# Shaping a minibinder against MraZ

An arginine stands out in this site on MraZ, a transcriptional regulator from an Alphaproteobacteria bacterium. It offers the starting 63-residue minibinder both hydrogen bonds and a salt bridge, beside a largely hydrophobic surface.

Target: MALFTSTHLNRLDKKGRVSVPALWRLGLAKNSFNGIVVLPSYRARAIEGCGYDRLERLNELLQTPGAMSDTARGHAEAMMAKVETLQFDTEGRVVLPRSLSEYAGIAGEALFVGLGPIFEIWEPGGHGRHYSSAEERARTDQPSLRDIGLMGPKT

Starting binder: MNKEEFERFFEAKLREFAETRDEGIMGNGLQVVVFFSDSEEELKEGLELYEEFLKKVEEVRKQ

Folding the sequences together gives this model.
Amino acid sequence: MALFTSTHLNRLDKKGRVSVPALWRLGLAKNSFNGIVVLPSYRARAIEGCGYDRLERLNELLQTPGAMSDTARGHAEAMMAKVETLQFDTEGRVVLPRSLSEYAGIAGEALFVGLGPIFEIWEPGGHGRHYSSAEERARTDQPSLRDIGLMGPKT
Amino acid sequence: MNKEEFERFFEAKLREFAETRDEGIMGNGLQVVVFFSDSEEELKEGLELYEEFLKKVEEVRKQ
Repeated sequence: MALFTSTHLNRLDKKGRVSVPALWRLGLAKNSFNGIVVLPSYRARAIEGCGYDRLERLNELLQTPGAMSDTARGHAEAMMAKVETLQFDTEGRVVLPRSLSEYAGIAGEALFVGLGPIFEIWEPGGHGRHYSSAEERARTDQPSLRDIGLMGPKT
Repeated sequence: MNKEEFERFFEAKLREFAETRDEGIMGNGLQVVVFFSDSEEELKEGLELYEEFLKKVEEVRKQ
């Protein structure tokens, strides 16, 4: 499984292509799909991403009768309809779909933030404002994936 | 995420739903289970906890 660490600032080209960090691509190389899986973040104007292995695991359960309730299946199918699978080109870049870059406010630069099992893609100024905002401090009872994953269960 | 981590996450998400009534929280919960499960076993545990969470959400909707 890929491990996403560190923070990387990369520029988008005219076609909306952006390099994915090389060490992250090395960790993704065992996956059946040469790329990343992304969704709009529900917590912030950002993009959340992971390797294809996570989506494959969910799909195996969707294909298995009785593996989940009809309600959970409906939610999983809705999620599958929203994901974007972005293939690496020969230079390790992906095309960010316009819908995602507009959602996240990404124009010229994208900030890749590793969170261990997942990563985020941000507009750099928005990332800074989000993590220093009073709204983030006021949401101490709404732990983000970052808060849960980075702090662990023993905080 | 282990079972205890999922449990704490869903407790917080249920409280958030009770306060905001934001229907997007269910999609959030599923995304966490899928993205943060490191094995088939963890995914199955997470989905069981997600299903329990959905039932509790329905109880909150009914008041």

That arginine is target Arg54, which meets the end of the binder's second helix and the following loop. The binder's third helix lies along the target from Arg57 to His75. Every structure and binding effect described here is computed rather than measured.

## 1. Leu43Phe/Glu51Asp

In the binder's third helix, Leu43 rests against target Arg57 and Leu61, while Glu51 packs against and hydrogen-bonds to target Ser69. This mutant is likely a poorer binder than the running best, the starting design.

Phe43 adds target Leu58, but the shorter Asp51 keeps only its hydrogen bond, and the binder's N-terminal region leaves target Ile148. Either substitution could be responsible.

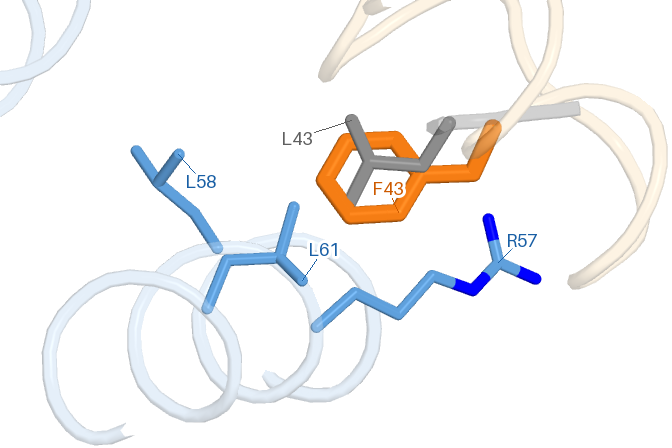
Leu43Phe, with the old side chain gray, the new one orange, and target Arg57, Leu58 and Leu61 blue. Throughout, dashed lines are the polar contacts of just the one model drawn; some don't hold up in repeat predictions, and the text doesn't count them.

## 2. Met26Ser

Binder Met26, in the second helix, lies against target His75. Met26Ser is worth a look, because it is predicted to impair binding severely.

No reliable bound arrangement emerges. Small, polar serine probably cannot cover the histidine ring as methionine does.

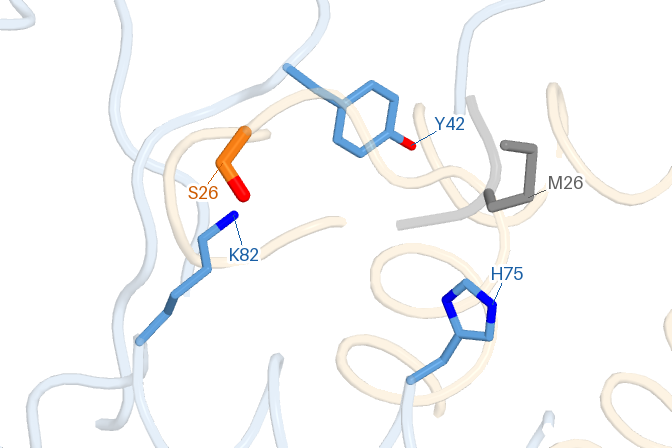
Met26Ser laid onto the earlier pose, with target Tyr42, His75 and Lys82.

## 3. Lys13Met/Glu51Ile

Binder Lys13, in the first helix, grazes target Pro143, and Glu51 hydrogen-bonds to target Ser69. In silico, Lys13Met/Glu51Ile should lower affinity sharply.

Met13 finds no lasting partner, Ile51 meets target Thr71 and Ala72, and the binder shifts. Isoleucine's side chain cannot hydrogen-bond, which may contribute to the loss.

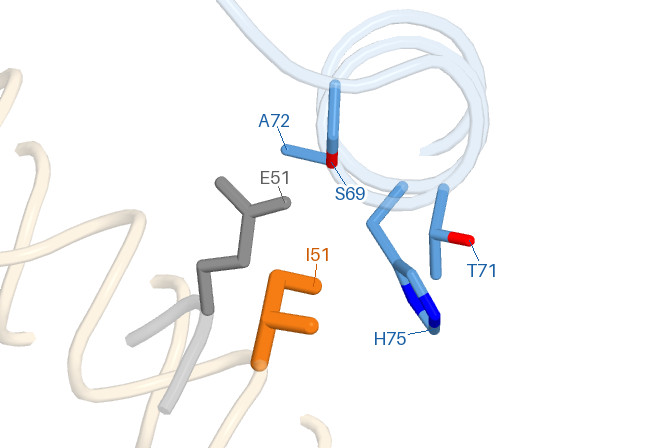
Glu51Ile with target Ser69, Thr71, Ala72 and His75.

## 4. Arg15Phe/Leu43Pro

Binder Arg15, in the first helix, brushes target Asp141, while Leu43 contacts target Arg57 and Leu61. The mutant should bind far less avidly than the running best.

The binder cannot be placed with confidence. Proline lacks a backbone amide hydrogen and may disrupt the third helix, although its effect is not isolated.

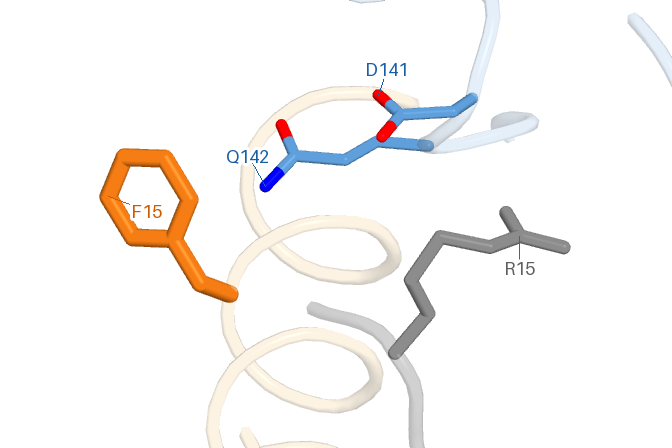
Arg15Phe laid onto the earlier pose, with target Asp141 and Gln142.

## 5. Arg8Ile/Leu54Phe

Binder Arg8, in the first helix, has no consistent target contact, and binder Leu54, in the third, touches target Thr71 and His75. Introduce Arg8Ile/Leu54Phe and what you get is a predicted decline in binding.

Phe54 keeps the same partners, but packing lapses between binder Phe9 and target Ile148, and between binder Glu51 and target Ser69. The larger ring may disturb the fit nearby.

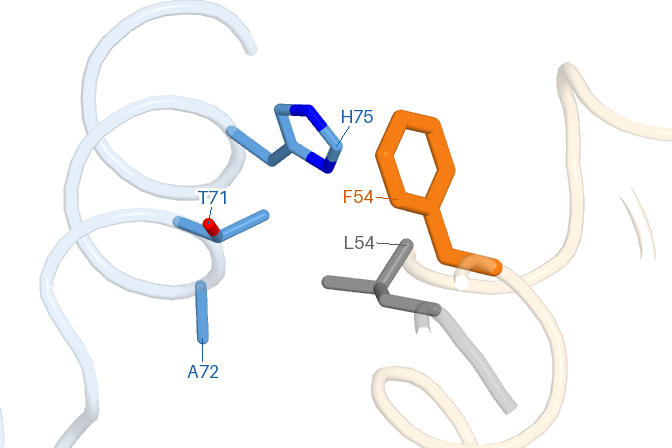
Leu54Phe with target Thr71, Ala72 and His75.

## 6. Ala12Phe/Phe36Arg

Binder Ala12, in the first helix, lacks a steady partner, whereas Phe36 ends the second helix against target Pro117 and Ile118. With Ala12Phe/Phe36Arg, the binder may well bind much less avidly.

The model yields no dependable complex. Placing a charge against a hydrophobic patch is a plausible cause, though bulk at position 12 could also matter.

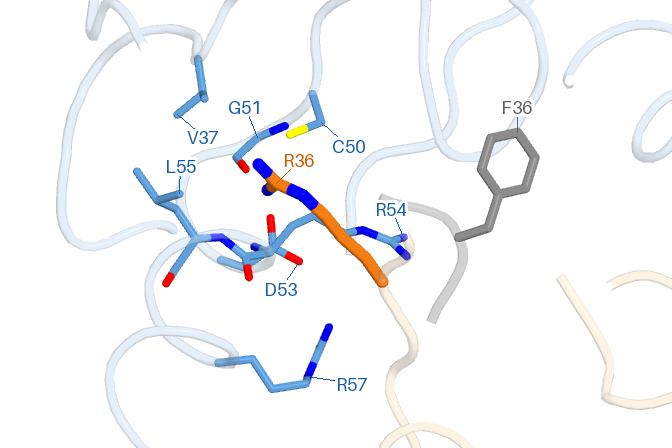
Phe36Arg laid onto the earlier pose, with target residues including Cys50, Asp53, Arg54 and Arg57.

## 7. Glu16Arg/Ser37Gln

Binder Glu16, in the first helix, skims target Gln142, and loop residue Ser37 makes backbone hydrogen bonds with target Arg54 and Arg57. The pair likely makes a poorer binder than the running best.

Arg16 gains a salt bridge to target Asp141, and Gln37 still bonds to both arginines. Lost packing at target Ile148 and Ser69 may outweigh the gain.

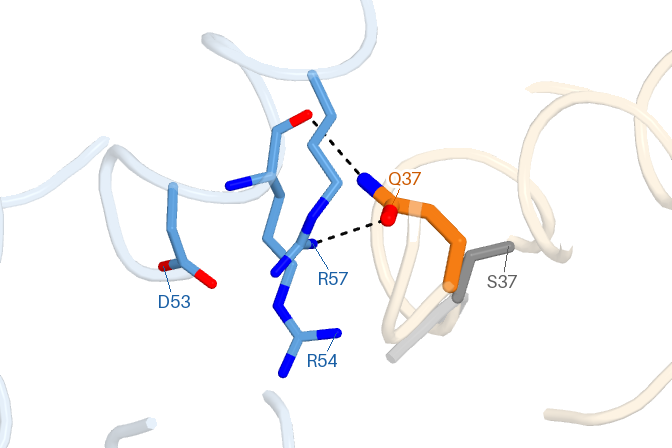
Ser37Gln with target Asp53, Arg54 and Arg57.

## 8. Arg15His/Phe36Tyr

Binder Arg15 only just reaches target Asp141, and Phe36 covers target Pro117 and Ile118. Arg15His/Phe36Tyr deserves attention because it impairs modelled binding.

His15 makes no stable contact. Tyr36 keeps target Ile118 but trades Pro117 for Leu145 and Leu150, while binder Leu30 loses target Met79. The added hydroxyl may reposition the ring at some cost.

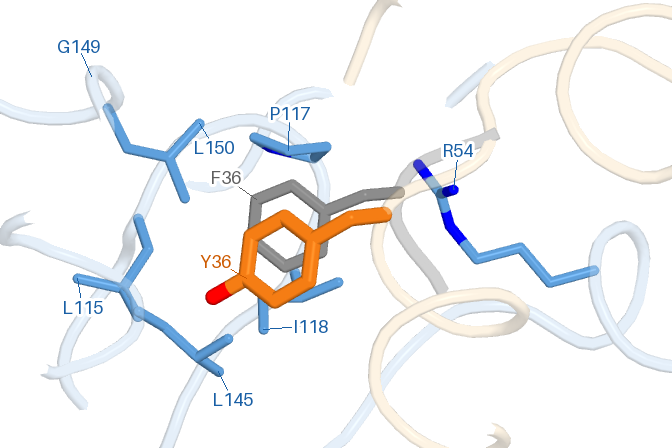
Phe36Tyr with target residues including Pro117, Ile118, Leu145 and Leu150.

## 9. Glu4Ser/Val32Arg

Binder Glu4, in the first helix, has no regular target partner, and Val32, in the second, grazes target Tyr42. In silico, Glu4Ser/Val32Arg should raise affinity, and both substitutions are carried forward.

Ser4 remains unengaged, and Arg32 sits near target Arg43, a normally repulsive pairing. Binder Leu47 replaces Lys44 against target Leu61, and contacts with target Ile148 disappear. These changes do not explain the gain.

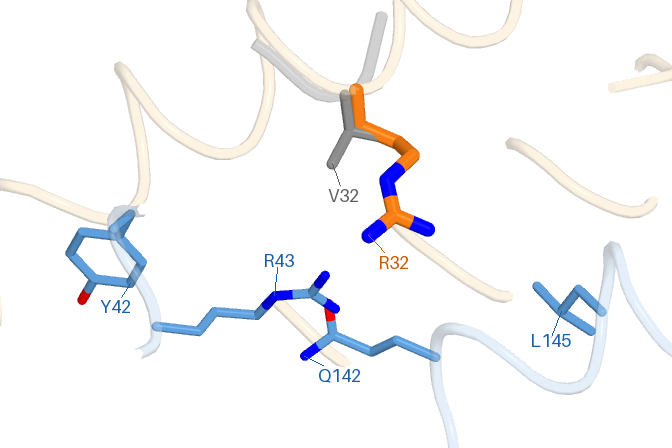
Val32Arg with target Tyr42, Arg43, Gln142 and Leu145.

## 10. Arg32His/Val34Ile

Binder Arg32 lies near target Arg43, and Val34, on the same helix, touches target Arg54, Leu58 and Met79. The mutant should bind about as well as the running best, which is retained.

His32 removes the like-charge pairing, while Ile34 keeps only target Leu58. The effects may cancel, or both may be small.

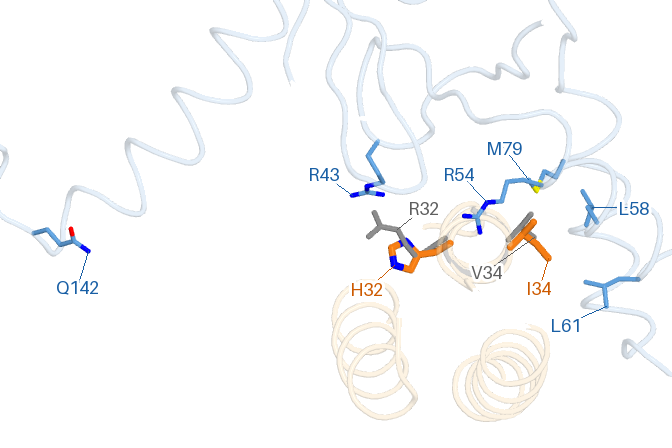
Arg32His/Val34Ile with target residues including Arg43, Arg54, Leu58 and Met79.

## 11. Gln31Trp

Binder Gln31, in the second helix, lies against target Leu39 and Met79 and hydrogen-bonds to Glu48. Introduce Gln31Trp and the computed result is a decline in binding.

Trp31 touches all three and target Ile118, but the hydrogen bond disappears and the binder moves. A compact polar group seems to suit this position better than a large ring.

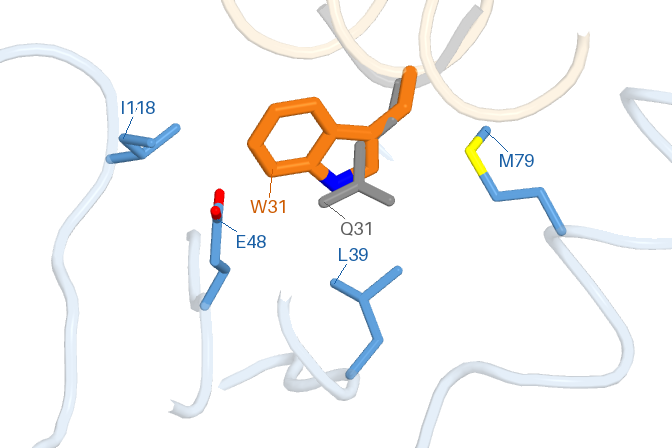
Gln31Trp with target Leu39, Glu48, Met79 and Ile118.

## 12. Met26Ile/Leu30Ala

Binder Met26 and Leu30, a helical turn apart, both contact target His75, and Leu30 also reaches target Ala76. With Met26Ile/Leu30Ala, the binder may well bind far less avidly.

No convincing placement is found. As with Met26Ser, shorter side chains probably leave the histidine poorly covered.

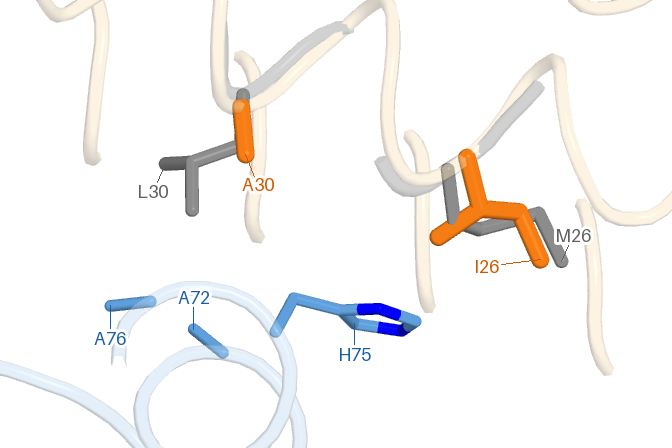
Met26Ile/Leu30Ala laid onto the earlier pose, with target Ala72, His75 and Ala76.

## 13. Glu16Met/Glu51Lys

Binder Glu16 now has no persistent contact, while Glu51 hydrogen-bonds to target Ser69, including its backbone. This mutant is likely a much poorer binder than the running best.

Its position on the target is unresolved. Lysine reverses the charge and cannot accept hydrogen bonds as glutamate does, making position 51 the likelier cause.

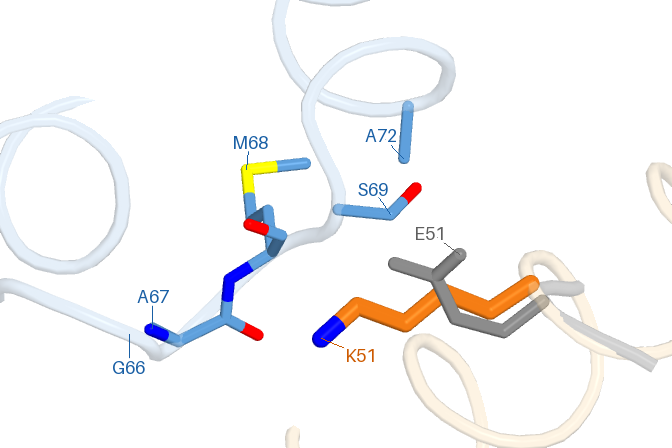
Glu51Lys laid onto the earlier pose, with target Gly66 through Ser69 and Ala72.

## 14. Ile25Ala/Val34Phe

In the binder's second helix, Ile25 makes no sustained target contact, and Val34 meets target Arg54, Leu58 and Met79. Ile25Ala/Val34Phe merits a look, because it is expected to impair binding.

Phe34 adds target Leu39, Cys50 and Leu55, plus a backbone hydrogen bond with Arg54. However, the binder shifts, and its lost contacts include that of Met26 with target His75. Trimming Ile25 might also weaken the binder's own packing.

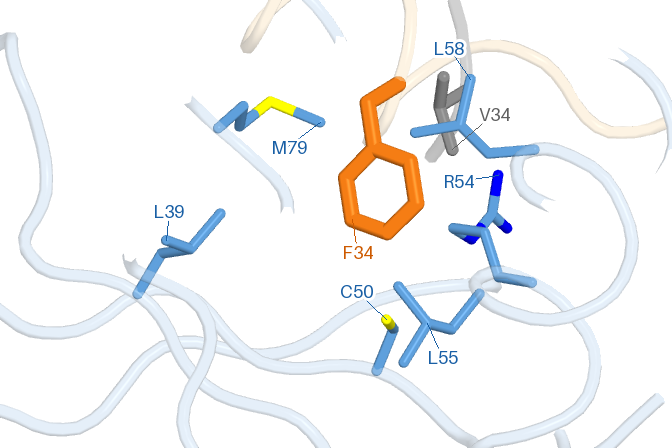
Val34Phe with target Leu39, Cys50, Arg54, Leu55, Leu58 and Met79.

## 15. Gly24Leu

Binder Gly24, early in the second helix, lightly touches target Tyr42. In silico, Gly24Leu should lower affinity greatly.

No trustworthy complex is available to show why. Leucine's branched shape may be hard to accommodate here.

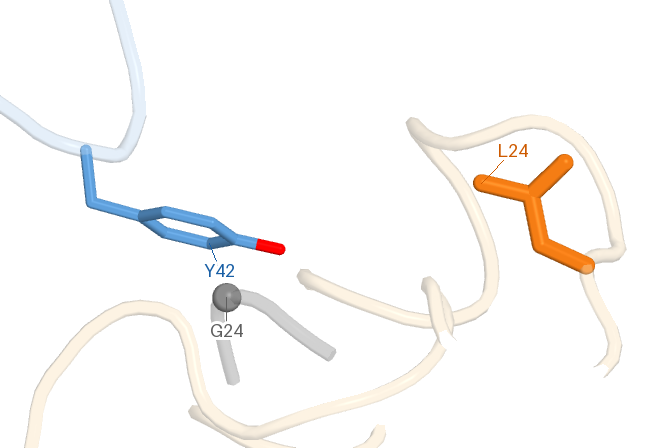
Gly24Leu laid onto the earlier pose, with target Tyr42.

## 16. Gly24Met/Val34Phe

Binder Gly24 borders target Tyr42, and Val34 contacts target Arg54, Leu58 and Met79. The mutant should bind more avidly than the running best, and both substitutions are kept.

Met24 has no steady target contact, but its acceptance suggests that size alone was not leucine's problem. The binder shifts and Phe34 fills the same hydrophobic pocket as in mutant 14, this time with Met26 still on target His75. Filling the pocket plausibly helps when that contact survives, though neither substitution is tested alone.

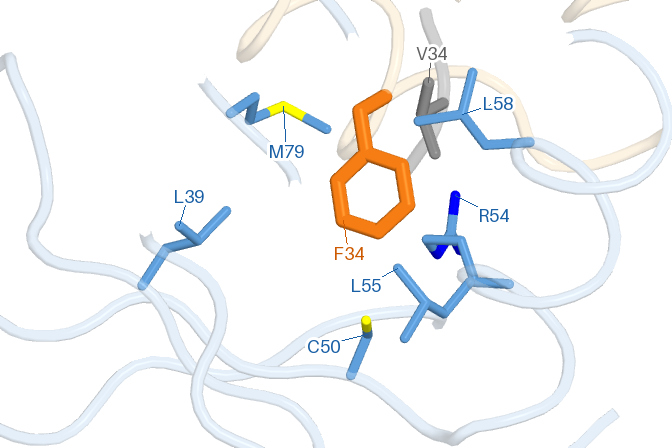
Val34Phe among target Leu39, Cys50, Arg54, Leu55, Leu58 and Met79.

## 17. Asn28Tyr

Binder Asn28, in the second helix, leans on target Tyr42. Introduce Asn28Tyr and you get essentially no shift in predicted binding, so asparagine stays.

Tyr28 adds target Arg43, and binder Met24 reaches target Tyr42. These gains may be offset as binder Phe34 loses its backbone hydrogen bond and Asp38 leaves target Pro117.

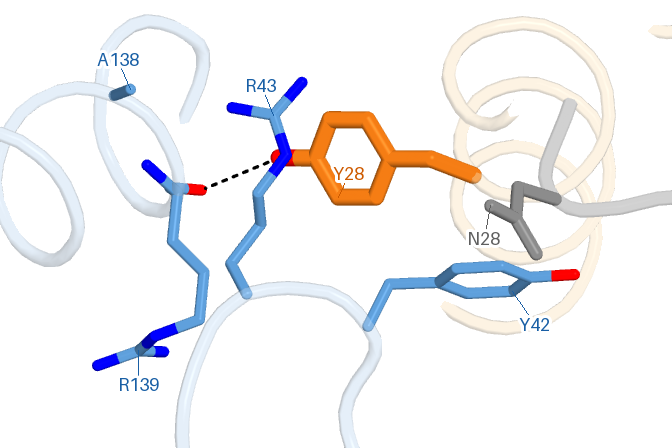
Asn28Tyr with target Tyr42, Arg43, Ala138 and Arg139.

## 18. Val33Leu

Binder Val33, in the second helix, has no lasting contact with the target. With Val33Leu, the binder may well bind more avidly in the model, and the substitution is kept.

Leu33 has no steady target partner either, but binder Leu30 regains target Met79. The benefit is probably indirect, perhaps through how the helix is seated.

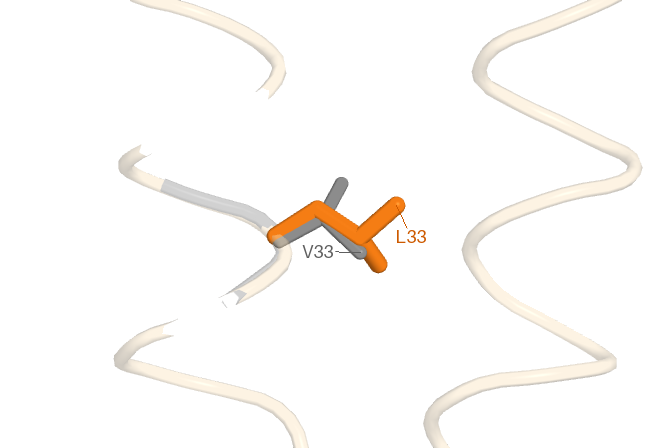
Val33Leu, with no target residue close enough to be drawn.

## What MraZ wants from a binder

The overall best design carries Glu4Ser/Gly24Met/Val32Arg/Val33Leu/Val34Phe. It is predicted to bind far better than the start, with a confidently modelled interface.

Final binder: MNKSEFERFFEAKLREFAETRDEMIMGNGLQRLFFFSDSEEELKEGLELYEEFLKKVEEVRKQ

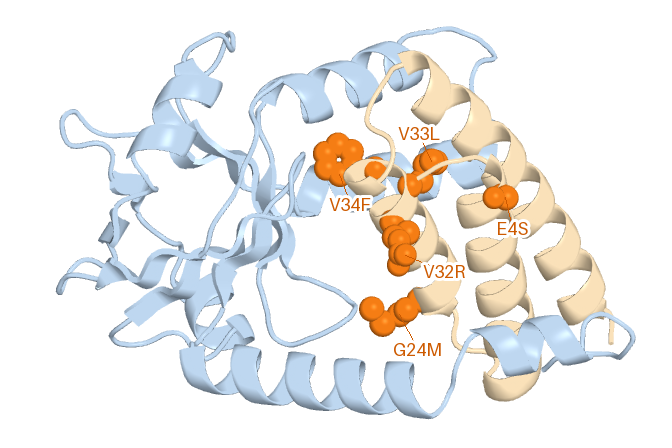
The final complex, with the target pale blue, the binder pale orange and side chains that differ from the start as orange spheres.

The predictions favor a largely hydrophobic face on the binder's second helix. Long side chains at Met26 and Leu30 cover target His75, Phe34 fills the pocket around target Leu55 and Leu58, and Phe35 and Phe36 meet target Ile118. Leucine is preferred to valine at position 33, apparently as support.

They also favor specific polar partners: binder Gln31 for target Glu48, binder Glu51 for target Ser69, and binder Ser37 and Asp38 for target Arg54. Binder Leu43 and Leu54 supply aliphatic packing along the third helix. Several of these preferences rest on paired substitutions, and those for Phe35 and Asp38 on contacts alone.

In the binder, the predictions argue against serine at 26, leucine at 24 and tryptophan at 31 and, less directly, against alanine at 30, a charge at 36, proline at 43 or replacing Glu51. Above all, avoid assuming that an added contact helps when it costs an existing one.